Engineer: The target is a coagulation factor 5/8 type-like protein from Paenibacillus mucilaginosus.

Target sequence: MSLSHDFFLIPEEVIIEDGVEWYLNNRDTWKYKVHISDLIMDYMFDTFQWIPTYNPITGAEENGLNIYDLTWIKEPGINKLIRILNHWIGLMREAPDSFCIGGKTIWKEDGSWEEAKYKIDKPEIIHQLTALHDLAIQGAKGKSCILHYGI

Starting minibinder: SKAELLERKLPELGHDNAKELIRILKEQGNDKLYAKVAKAVIKAKNIDEYADGLEDIAAEDEELQESFDQFVKIMKALKAKLEEAEAAEQ

Predicted structure:
Amino acid sequence: MSLSHDFFLIPEEVIIEDGVEWYLNNRDTWKYKVHISDLIMDYMFDTFQWIPTYNPITGAEENGLNIYDLTWIKEPGINKLIRILNHWIGLMREAPDSFCIGGKTIWKEDGSWEEAKYKIDKPEIIHQLTALHDLAIQGAKGKSCILHYGI
Amino acid sequence: SKAELLERKLPELGHDNAKELIRILKEQGNDKLYAKVAKAVIKAKNIDEYADGLEDIAAEDEELQESFDQFVKIMKALKAKLEEAEAAEQ
């Protein structure tokens, strides 16, 4: 089983008191959602840190997405997300049909480690990014927010 | 140096440990335990707090102690390797 990040299209008036509990109660039944693999998110993660965001529990202003827990993406952050995704989708069209990324470290009990390489399929990454892009477009039109939940 | 390299790698290695535990819990469908682990990971500021969080969760259930020991041992081994490298450079 691979890990994914979840993005939910949420009315801005929704109140969230506990991020993990909200996720567990809503992940299976929420209608407008997109899954992005953790591998793809890690590949792009630094660019997502450029997005102005909010903590949905405290209301605090933040930058970027969280690896674990909720992040609230609303205007102007939704439009920034759309532009970043457009650039990534365009860039990925230049990629080979599949390519490897590295840098994942597997640490063993004896204190040794090894570097893992992961394969990304171009059609898969473009499909997932396009789904998220379309969700964000819907959010911008409907004055909704995007709730991101890490892993 | 080896100590400097390991110190720079430490946060990434901690995230990889936590992600593997989360992957296992999600594969098992163990939402109750996932919630406890996720909250501990969210709260932790470093690998020591993460390991402490796992130990606290495991203290509530002896069956969990065996399951979590491998993850805690890996973090302790990582810290021991850093301490050895720092001592060797002194």
């Amino acid at each position: 089983m691979s890990l994914s990040h979840d993005f939910f299209l949420i009315p801005e008036e929704v109140i969230i008191e506990d991020g993990v509990e909200w996720y567990l109660n809503n992940r299976d039944t929420w209608k407008y959602k997109v899954h992005i693999s953790d591998l793809i998110m890690d590949y792009m993660f630094d660019t997502f840190q450029w997005i102005p965001t909010y903590n949905p529990i405290t209301g605090a202003e933040e930058n970027g997405l969280n690896i674990y827990d909720l992040t609230w993406i609303k205007e102007p952050g939704i439009n920034k997300l759309i532009r970043i995704l457009n650039h990534w989708i365009g860039l990925m069209r230049e990629a080979p049909d599949s390519f490897c990324i590295g840098g994942k470290t597997i640490w063993k009990e004896d204190g040794s480690w090894e570097e893992a390489k992961y394969k990304i399929d171009k059609p898969e990454i473009i499909h997932q990014l396009t789904a998220l892009h379309d969700l964000a477009i819907q959010g911008a039109k409907g004055k909704s927010c995007i709730l991101h939940y890490g892993i | 140096s080896k100590a400097e390299l390991l110190e720079r790698k430490l946060p990434e290695l901690g995230h990889d440990n936590a992600k593997e535990l989360i992957r296992i819990l999600k594969e098992q469908g163990n939402d109750k335990l996932y919630a406890k682990v996720a909250k501990a990971v969210i709260k932790a500021k470093n690998i020591d707090e993460y390991a402490d969080g796992l130990e606290d969760i495991a203290a509530e259930d002896e069956e969990l102690q065996e399951s979590f020991d491998q993850f805690v041992k890996i973090m302790k081994a990582l810290k021991a390797k850093l301490e050895e490298a720092e001592a060797a450079e002194q």

Analyst: All the structures and binding outcomes here are computed predictions, not measurements.

Engineer: The binder's Lys26, in helix 1, rests against target Met1 and hydrogen-bonds to target Tyr23 and the Ile151 backbone. I only have budget for variants predicted to improve binding. Does Lys26→Ile qualify?

Analyst: It doesn't; predicted binding goes down. Isoleucine only grazes target Met1 and Leu3, and its side chain cannot hydrogen-bond. Binder Gln70 picks up target Glu109, but binder Tyr34 and Ile42 lose their packing on target Ile151 and Tyr68, respectively. Losing a polar anchor probably unsettles the neighbours.

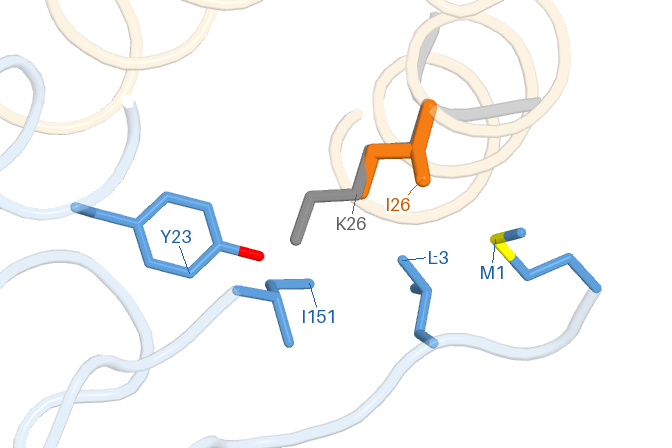
Lys26→Ile beside target Met1, Leu3, Tyr23 and Ile151, with the old side chain gray, the new one orange and target residues blue. These views use one predicted model apiece and draw its polar contacts as dashes; only those that persist from model to model count as bonds in the text.

Engineer: Binder Glu12, also in helix 1, just brushes target Gly103, Lys104 and Thr105. What verdict would you give Glu12→Tyr?

Analyst: Unfavourable; modelled binding falls. The tyrosine finds no lasting partner. Binder Asp16 and Asn17 gain contacts along the nearby stretch of target, while binder Leu13 leaves target Thr105. The glutamate's charge may have suited target Lys104, though the contact is too faint to be sure.

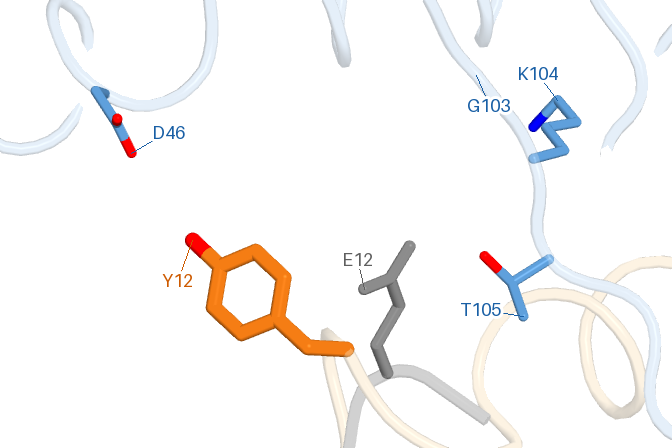
Glu12→Tyr near target Asp46, Gly103, Lys104 and Thr105.

Engineer: Binder Lys19, in helix 1, forms salt bridges with target Asp38 and Asp42 and lies against target Leu3 and Ile151, with the like charge of Lys104 nearby. After Lys19→Tyr + Lys26→Trp, which also replaces the lysine bonded to target Tyr23, is binding more or less avid?

Analyst: Far less avid, the prediction suggests, and there is no reliable model of the complex. Both positions trade a flexible, positive side chain for a bulky ring, which plausibly costs their polar bonds. I can't divide the blame between the swaps.

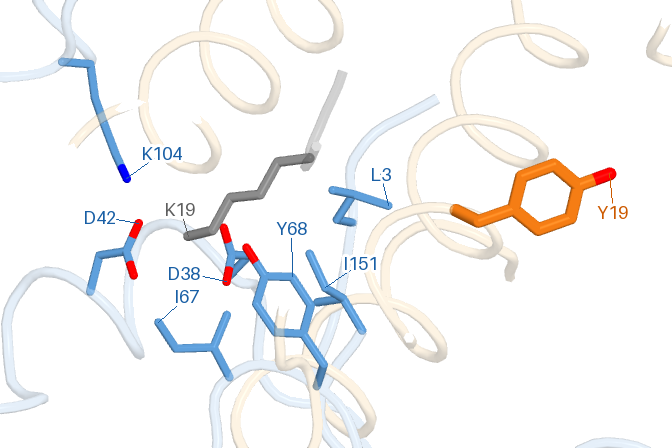
Lys19→Tyr, with the variant laid onto the parent's pose, near target Leu3, Asp38, Asp42, Lys104 and Ile151.

Engineer: Could Lys26→Leu, replacing those same bonds to target Tyr23 and Ile151, cost the binder some of its grip?

Analyst: Yes, the predicted grip loosens. Leucine merely skims target Met1, Leu3 and Arg27. Binder Ile22 and Tyr34 come away from target Ile151, and binder Ile42 from target Tyr68. As with isoleucine, a greasy side chain seems a poor substitute for the lysine's amine.

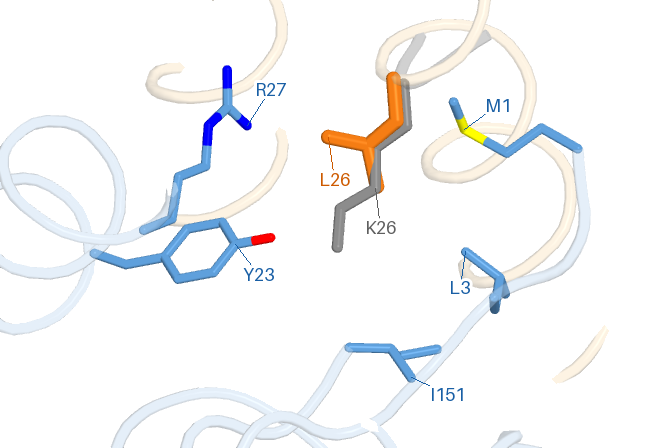
Lys26→Leu near target Met1, Leu3, Tyr23, Arg27 and Ile151.

Engineer: In helix 2, binder Ile42 sits against the target's loop residues Tyr68 and Asp69. Should Ile42→Asn be considered a downgrade from the parent?

Analyst: Yes, a predicted downgrade. Asparagine stays against target Asp69 and hydrogen-bonds to it, but loses Tyr68. The new bond apparently doesn't repay the lost nonpolar contact with the ring.

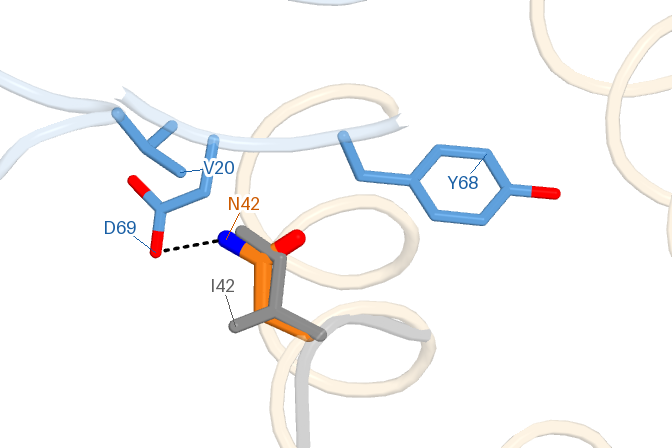
Ile42→Asn beside target Val20, Tyr68 and Asp69.

Engineer: Binder His15, in helix 1, nestles against target Ile67 and Tyr68 and hydrogen-bonds to the tyrosine. Estimate whether His15→Pro improves, impairs or maintains binding.

Analyst: It likely impairs it severely. Only a backbone hydrogen bond to target Tyr68 remains there. Binder Leu13 also loses target Thr105, and binder Tyr34 its packing on target Ile151. Removing the histidine ring probably matters, and proline may distort the helix too.

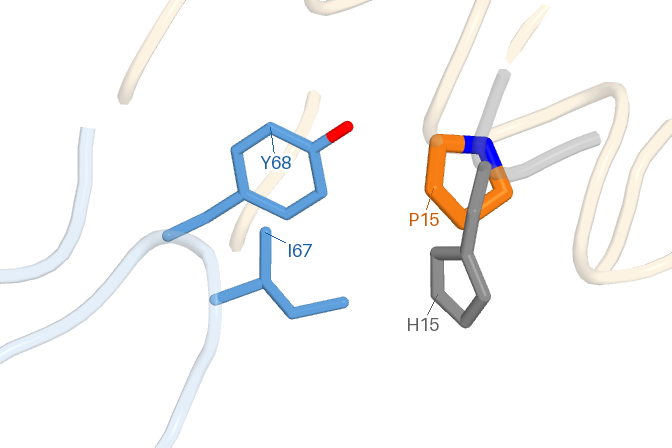
His15→Pro beside target Ile67 and Tyr68.

Engineer: Further along helix 1, binder Arg23 lies across target Met1 and Leu3. Does Arg23→Val earn a place in my budget?

Analyst: It doesn't; expected binding drops sharply, and no dependable pose emerges. Arginine's long stem can act as a nonpolar surface. Valine may be too short to replace it, and it suits helices less well.

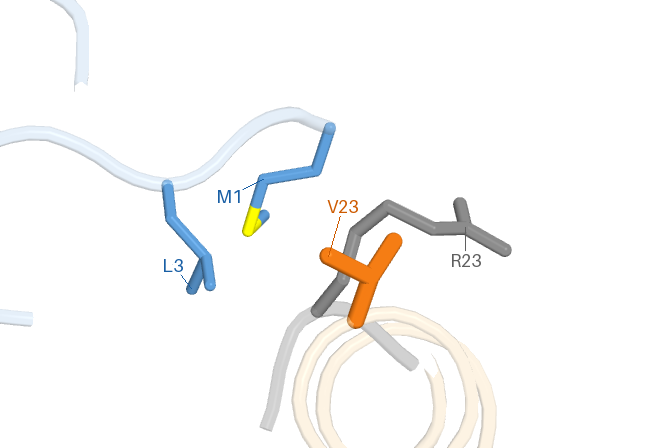
Arg23→Val beside target Met1 and Leu3.

Engineer: Back to binder Lys19 and its salt bridges with target Asp38 and Asp42. What is your verdict on Lys19→Glu?

Analyst: Strongly unfavourable; predicted binding plunges, and the model can't place the binder with confidence. A negative charge facing those aspartates should turn attraction into repulsion. This swap stands alone, so it points directly to the importance of Lys19.

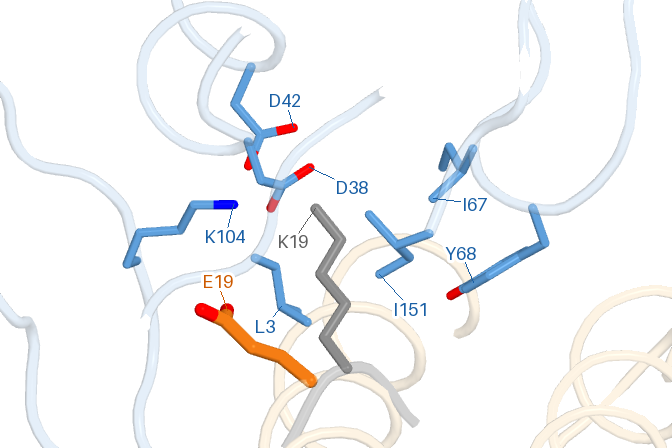
Lys19→Glu, with the variant laid onto the parent's pose, near target Leu3, Asp38, Asp42, Lys104 and Ile151.

Engineer: With Lys26→Gln in place of the lysine that bonds to target Tyr23 and Ile151, does the binder hold on more or less avidly?

Analyst: Less avidly, the model suggests. Glutamine makes only glancing contact with target Leu3 and Ile151, and the hydrogen bonds are gone. Binder Arg23 slips off target Met1, and binder Tyr34 stops packing on target Ile151. Polarity alone seems insufficient without lysine's reach and charge.

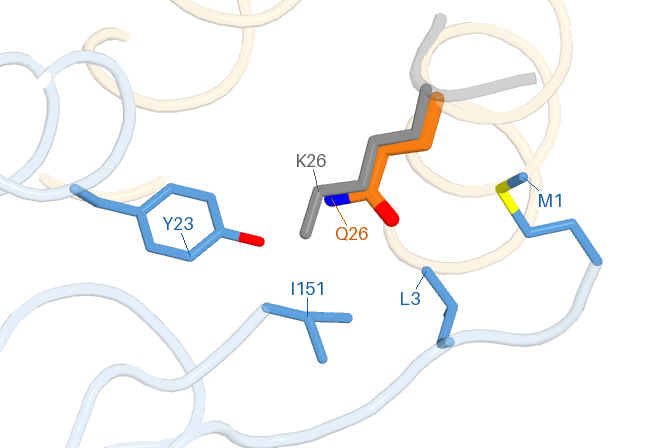
Lys26→Gln near target Met1, Leu3, Tyr23 and Ile151.

Engineer: Could Ile42→Lys, at the binder's contact with target Tyr68 and Asp69, weaken the grip?

Analyst: Yes, the computed grip weakens. Lysine forms a salt bridge with target Asp69 but gives up Tyr68, and binder Ala38 loses target Val20. As with asparagine, pairing with the aspartate seems worth less than isoleucine's fit.

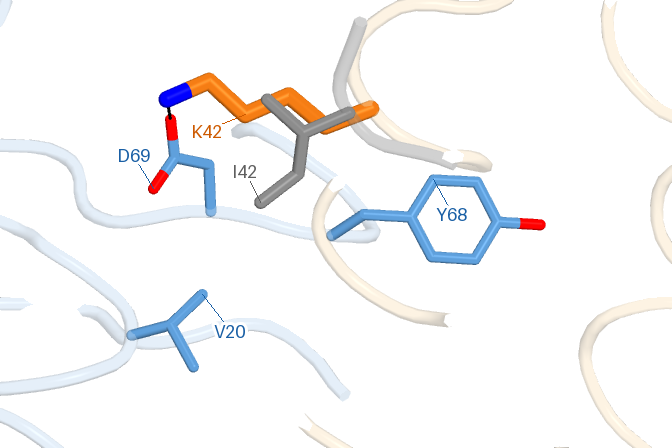
Ile42→Lys beside target Val20, Tyr68 and Asp69.

Engineer: Binder His15 and Ile42 both touch target Tyr68, with His15 also on Ile67 and Ile42 on Asp69. Is His15→Gln + Ile42→Leu a downgrade?

Analyst: Yes, a large predicted downgrade. Leucine keeps both of isoleucine's partners, while glutamine holds target Ile67 but loses Tyr68. Binder Asp16 gains target Lys104, and binder Tyr34 no longer packs on target Ile151. The contacts cast suspicion on the histidine swap, but neither is tested alone.

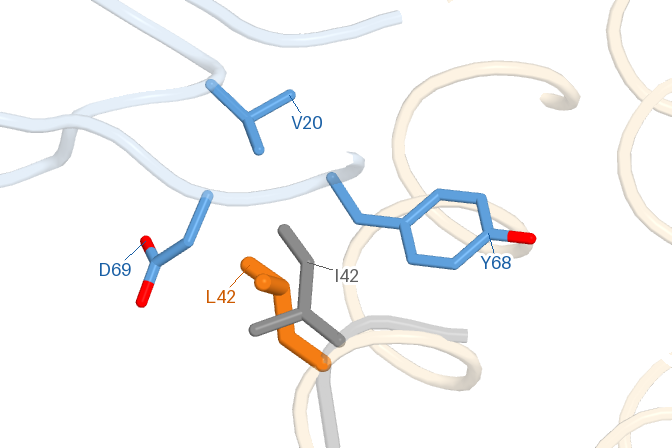
Ile42→Leu beside target Val20, Tyr68 and Asp69.

Engineer: Binder Asp48 in helix 3 and binder Phe68 in helix 4 have no persistent contact with the target. Estimate the effect of Asp48→Glu + Phe68→Tyr.

Analyst: It likely improves binding, and this variant becomes the parent. Neither new residue engages the target. Elsewhere, binder Lys9 settles on target Trp107 and Trp113, and binder Asp16 hydrogen-bonds to Trp107. Binder Leu13 leaves target Thr105, and binder Lys19 is no longer near the positive charge of target Lys104. The swaps may subtly adjust how the helices sit, but I can't credit either individually.

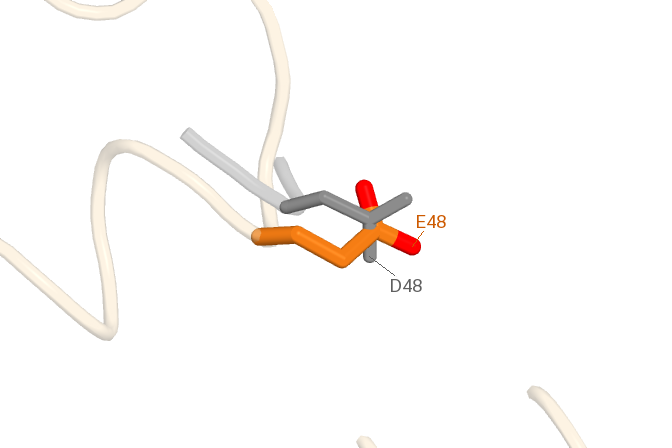
Asp48→Glu, with no target residue close enough to be drawn.

Engineer: In this parent, binder Lys26 still hydrogen-bonds to target Tyr23 and the Ile151 backbone. Would Lys26→Glu qualify as an improvement?

Analyst: It wouldn't; modelled binding falls steeply, leaving no trustworthy pose. Glutamate cannot donate those bonds. Ile151 also ends the target chain as given, so its terminal carboxylate may repel an acid.

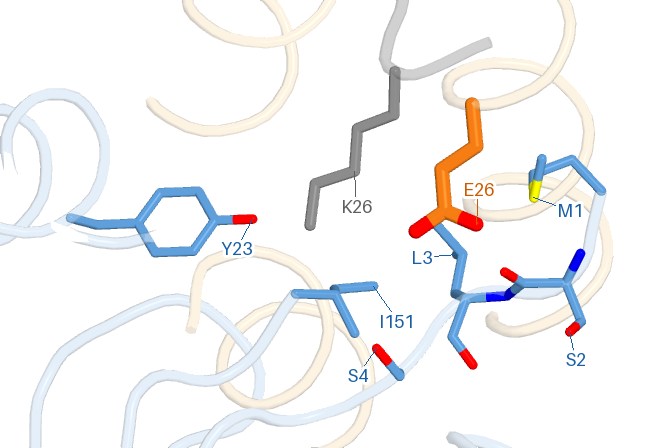
Lys26→Glu, with the variant laid onto the parent's pose, near target Met1, Leu3, Tyr23 and Ile151.

Engineer: Binder Ile22, in helix 1, fits against target Tyr68 and Ile151. How would you judge Ile22→Tyr?

Analyst: Very unfavourable; predicted binding goes down a long way. Tyrosine touches the same target residues, so the contacts don't explain the loss. Its ring may simply be too bulky for the space.

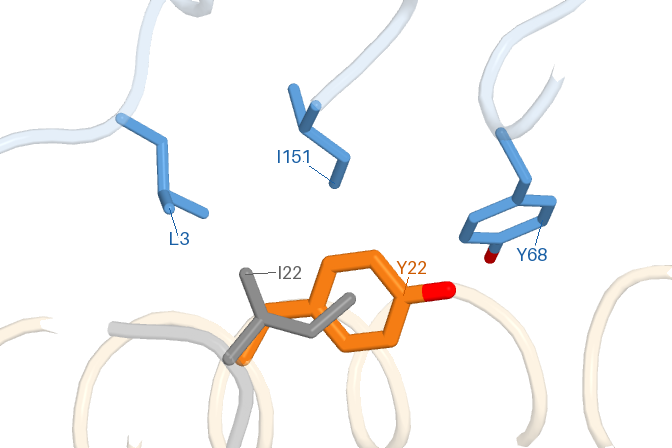
Ile22→Tyr beside target Leu3, Tyr68 and Ile151.

Engineer: Next is Lys26→Arg + Gln65→Lys. Binder Lys26 has its bonds to target Tyr23 and Ile151, while Gln65, in helix 4, has no regular target partner. More avid or less?

Analyst: Less avid, by prediction. Arginine preserves the hydrogen bonds and packs against both partners, while Lys65 stays out of contact. Binder Lys19 adds packing on target Asp38, but binder Tyr34 loses target Tyr23, and binder Lys73 loses target Glu109. The larger arginine might displace Tyr34, though the Gln65 swap could also be responsible.

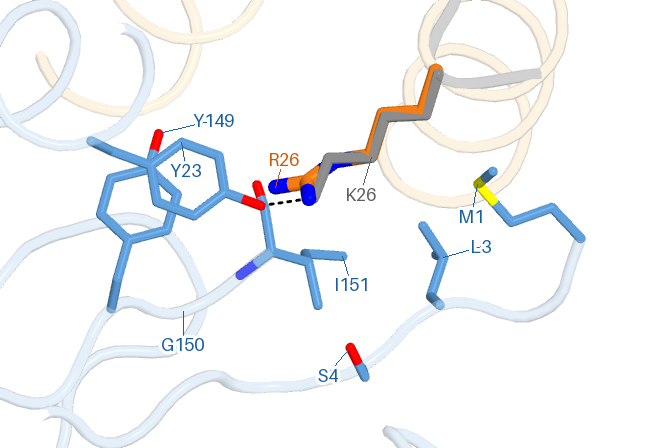
Lys26→Arg near target Met1, Tyr23, Tyr149 and Ile151.

Engineer: Binder Gly14, in helix 1, makes no sustained contact with the target. Could Gly14→Arg cost some grip?

Analyst: No, the predicted grip tightens, and the swap joins the parent. Arginine doesn't engage the target either, and binder Leu78 actually loses target Trp107, so contacts don't account for the gain. Glycine favours helices poorly, and replacing it may steady the helix that carries His15 and Lys19.

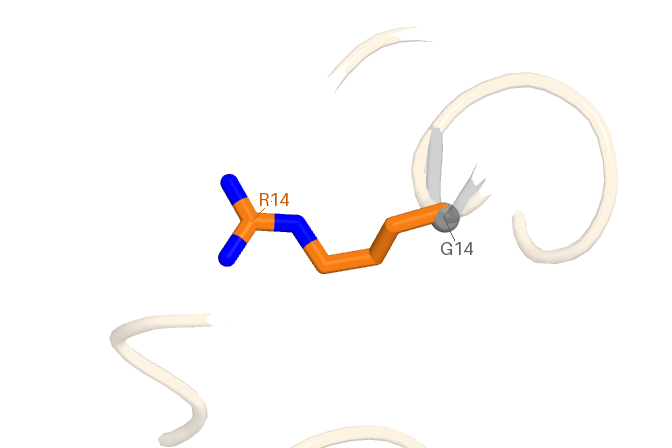
Gly14→Arg, with no target residue near enough to be drawn.

Engineer: Binder Ile42 still meets target Tyr68 and Asp69, and binder Lys81, in helix 4, leans on target Gly111. Is Ile42→Val + Lys81→Pro a step down from the parent?

Analyst: Yes, a step down in predicted binding. Valine keeps the same partners, while proline loses target Gly111. Proline may disrupt helix 4, or the smaller valine may fit less snugly; this pairing can't separate them.

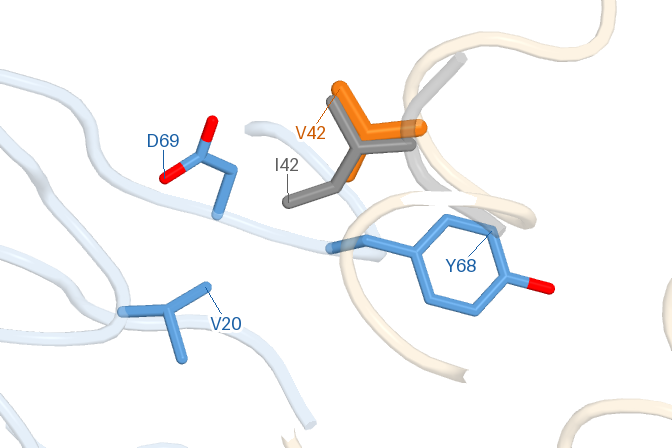
Ile42→Val beside target Val20, Tyr68 and Asp69.

Engineer: Which design comes out best overall?

Analyst: The one carrying Gly14→Arg + Asp48→Glu + Phe68→Tyr. It is predicted to bind far better than the start, with a confidently modelled interface.

Final sequence: SKAELLERKLPELRHDNAKELIRILKEQGNDKLYAKVAKAVIKAKNIEEYADGLEDIAAEDEELQESYDQFVKIMKALKAKLEEAEAAEQ

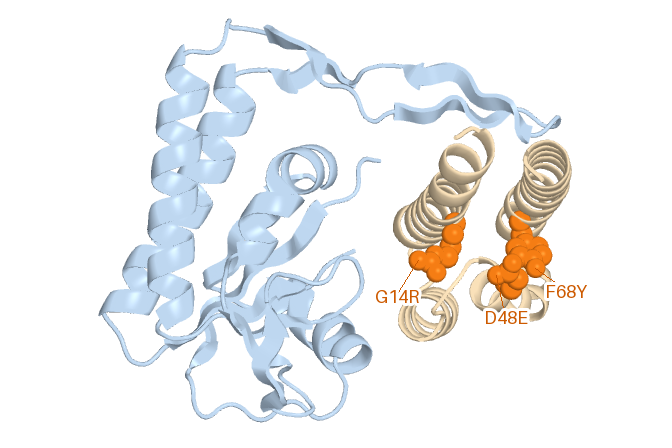
The final complex, with the target pale blue, the binder pale orange and side chains that differ from the start shown as orange spheres.

Engineer: What does this target want from a binder?

Analyst: The predictions favour keeping helix 1's contact face. Binder position 19 wants a positive charge for target Asp38 and Asp42, and position 26 does best as a lysine reaching target Tyr23. Position 23 seems to need a long side chain over target Met1 and Leu3. Around target Tyr68, the preference is for histidine at binder position 15 and isoleucine at 22 and 42.

The final model also has binder Tyr34 hydrogen-bonding to target Tyr149 and Ile151, binder Asp31 paired with target Arg27, and binder Lys39 with target Asp18 and Glu21. Binder Leu5, Leu6, Lys9, Leu13 and Ile74 cover the patch formed by target Trp107 and Trp113. None of these binder positions is tested by a swap.

The predictions argue against acids at binder positions 19 and 26, aromatic rings at 12 and 22, polar replacements at 42, and probably prolines within helices. The predicted gains come from positions that don't touch the target, so the favoured approach is to preserve the contact residues and refine the helices that support them.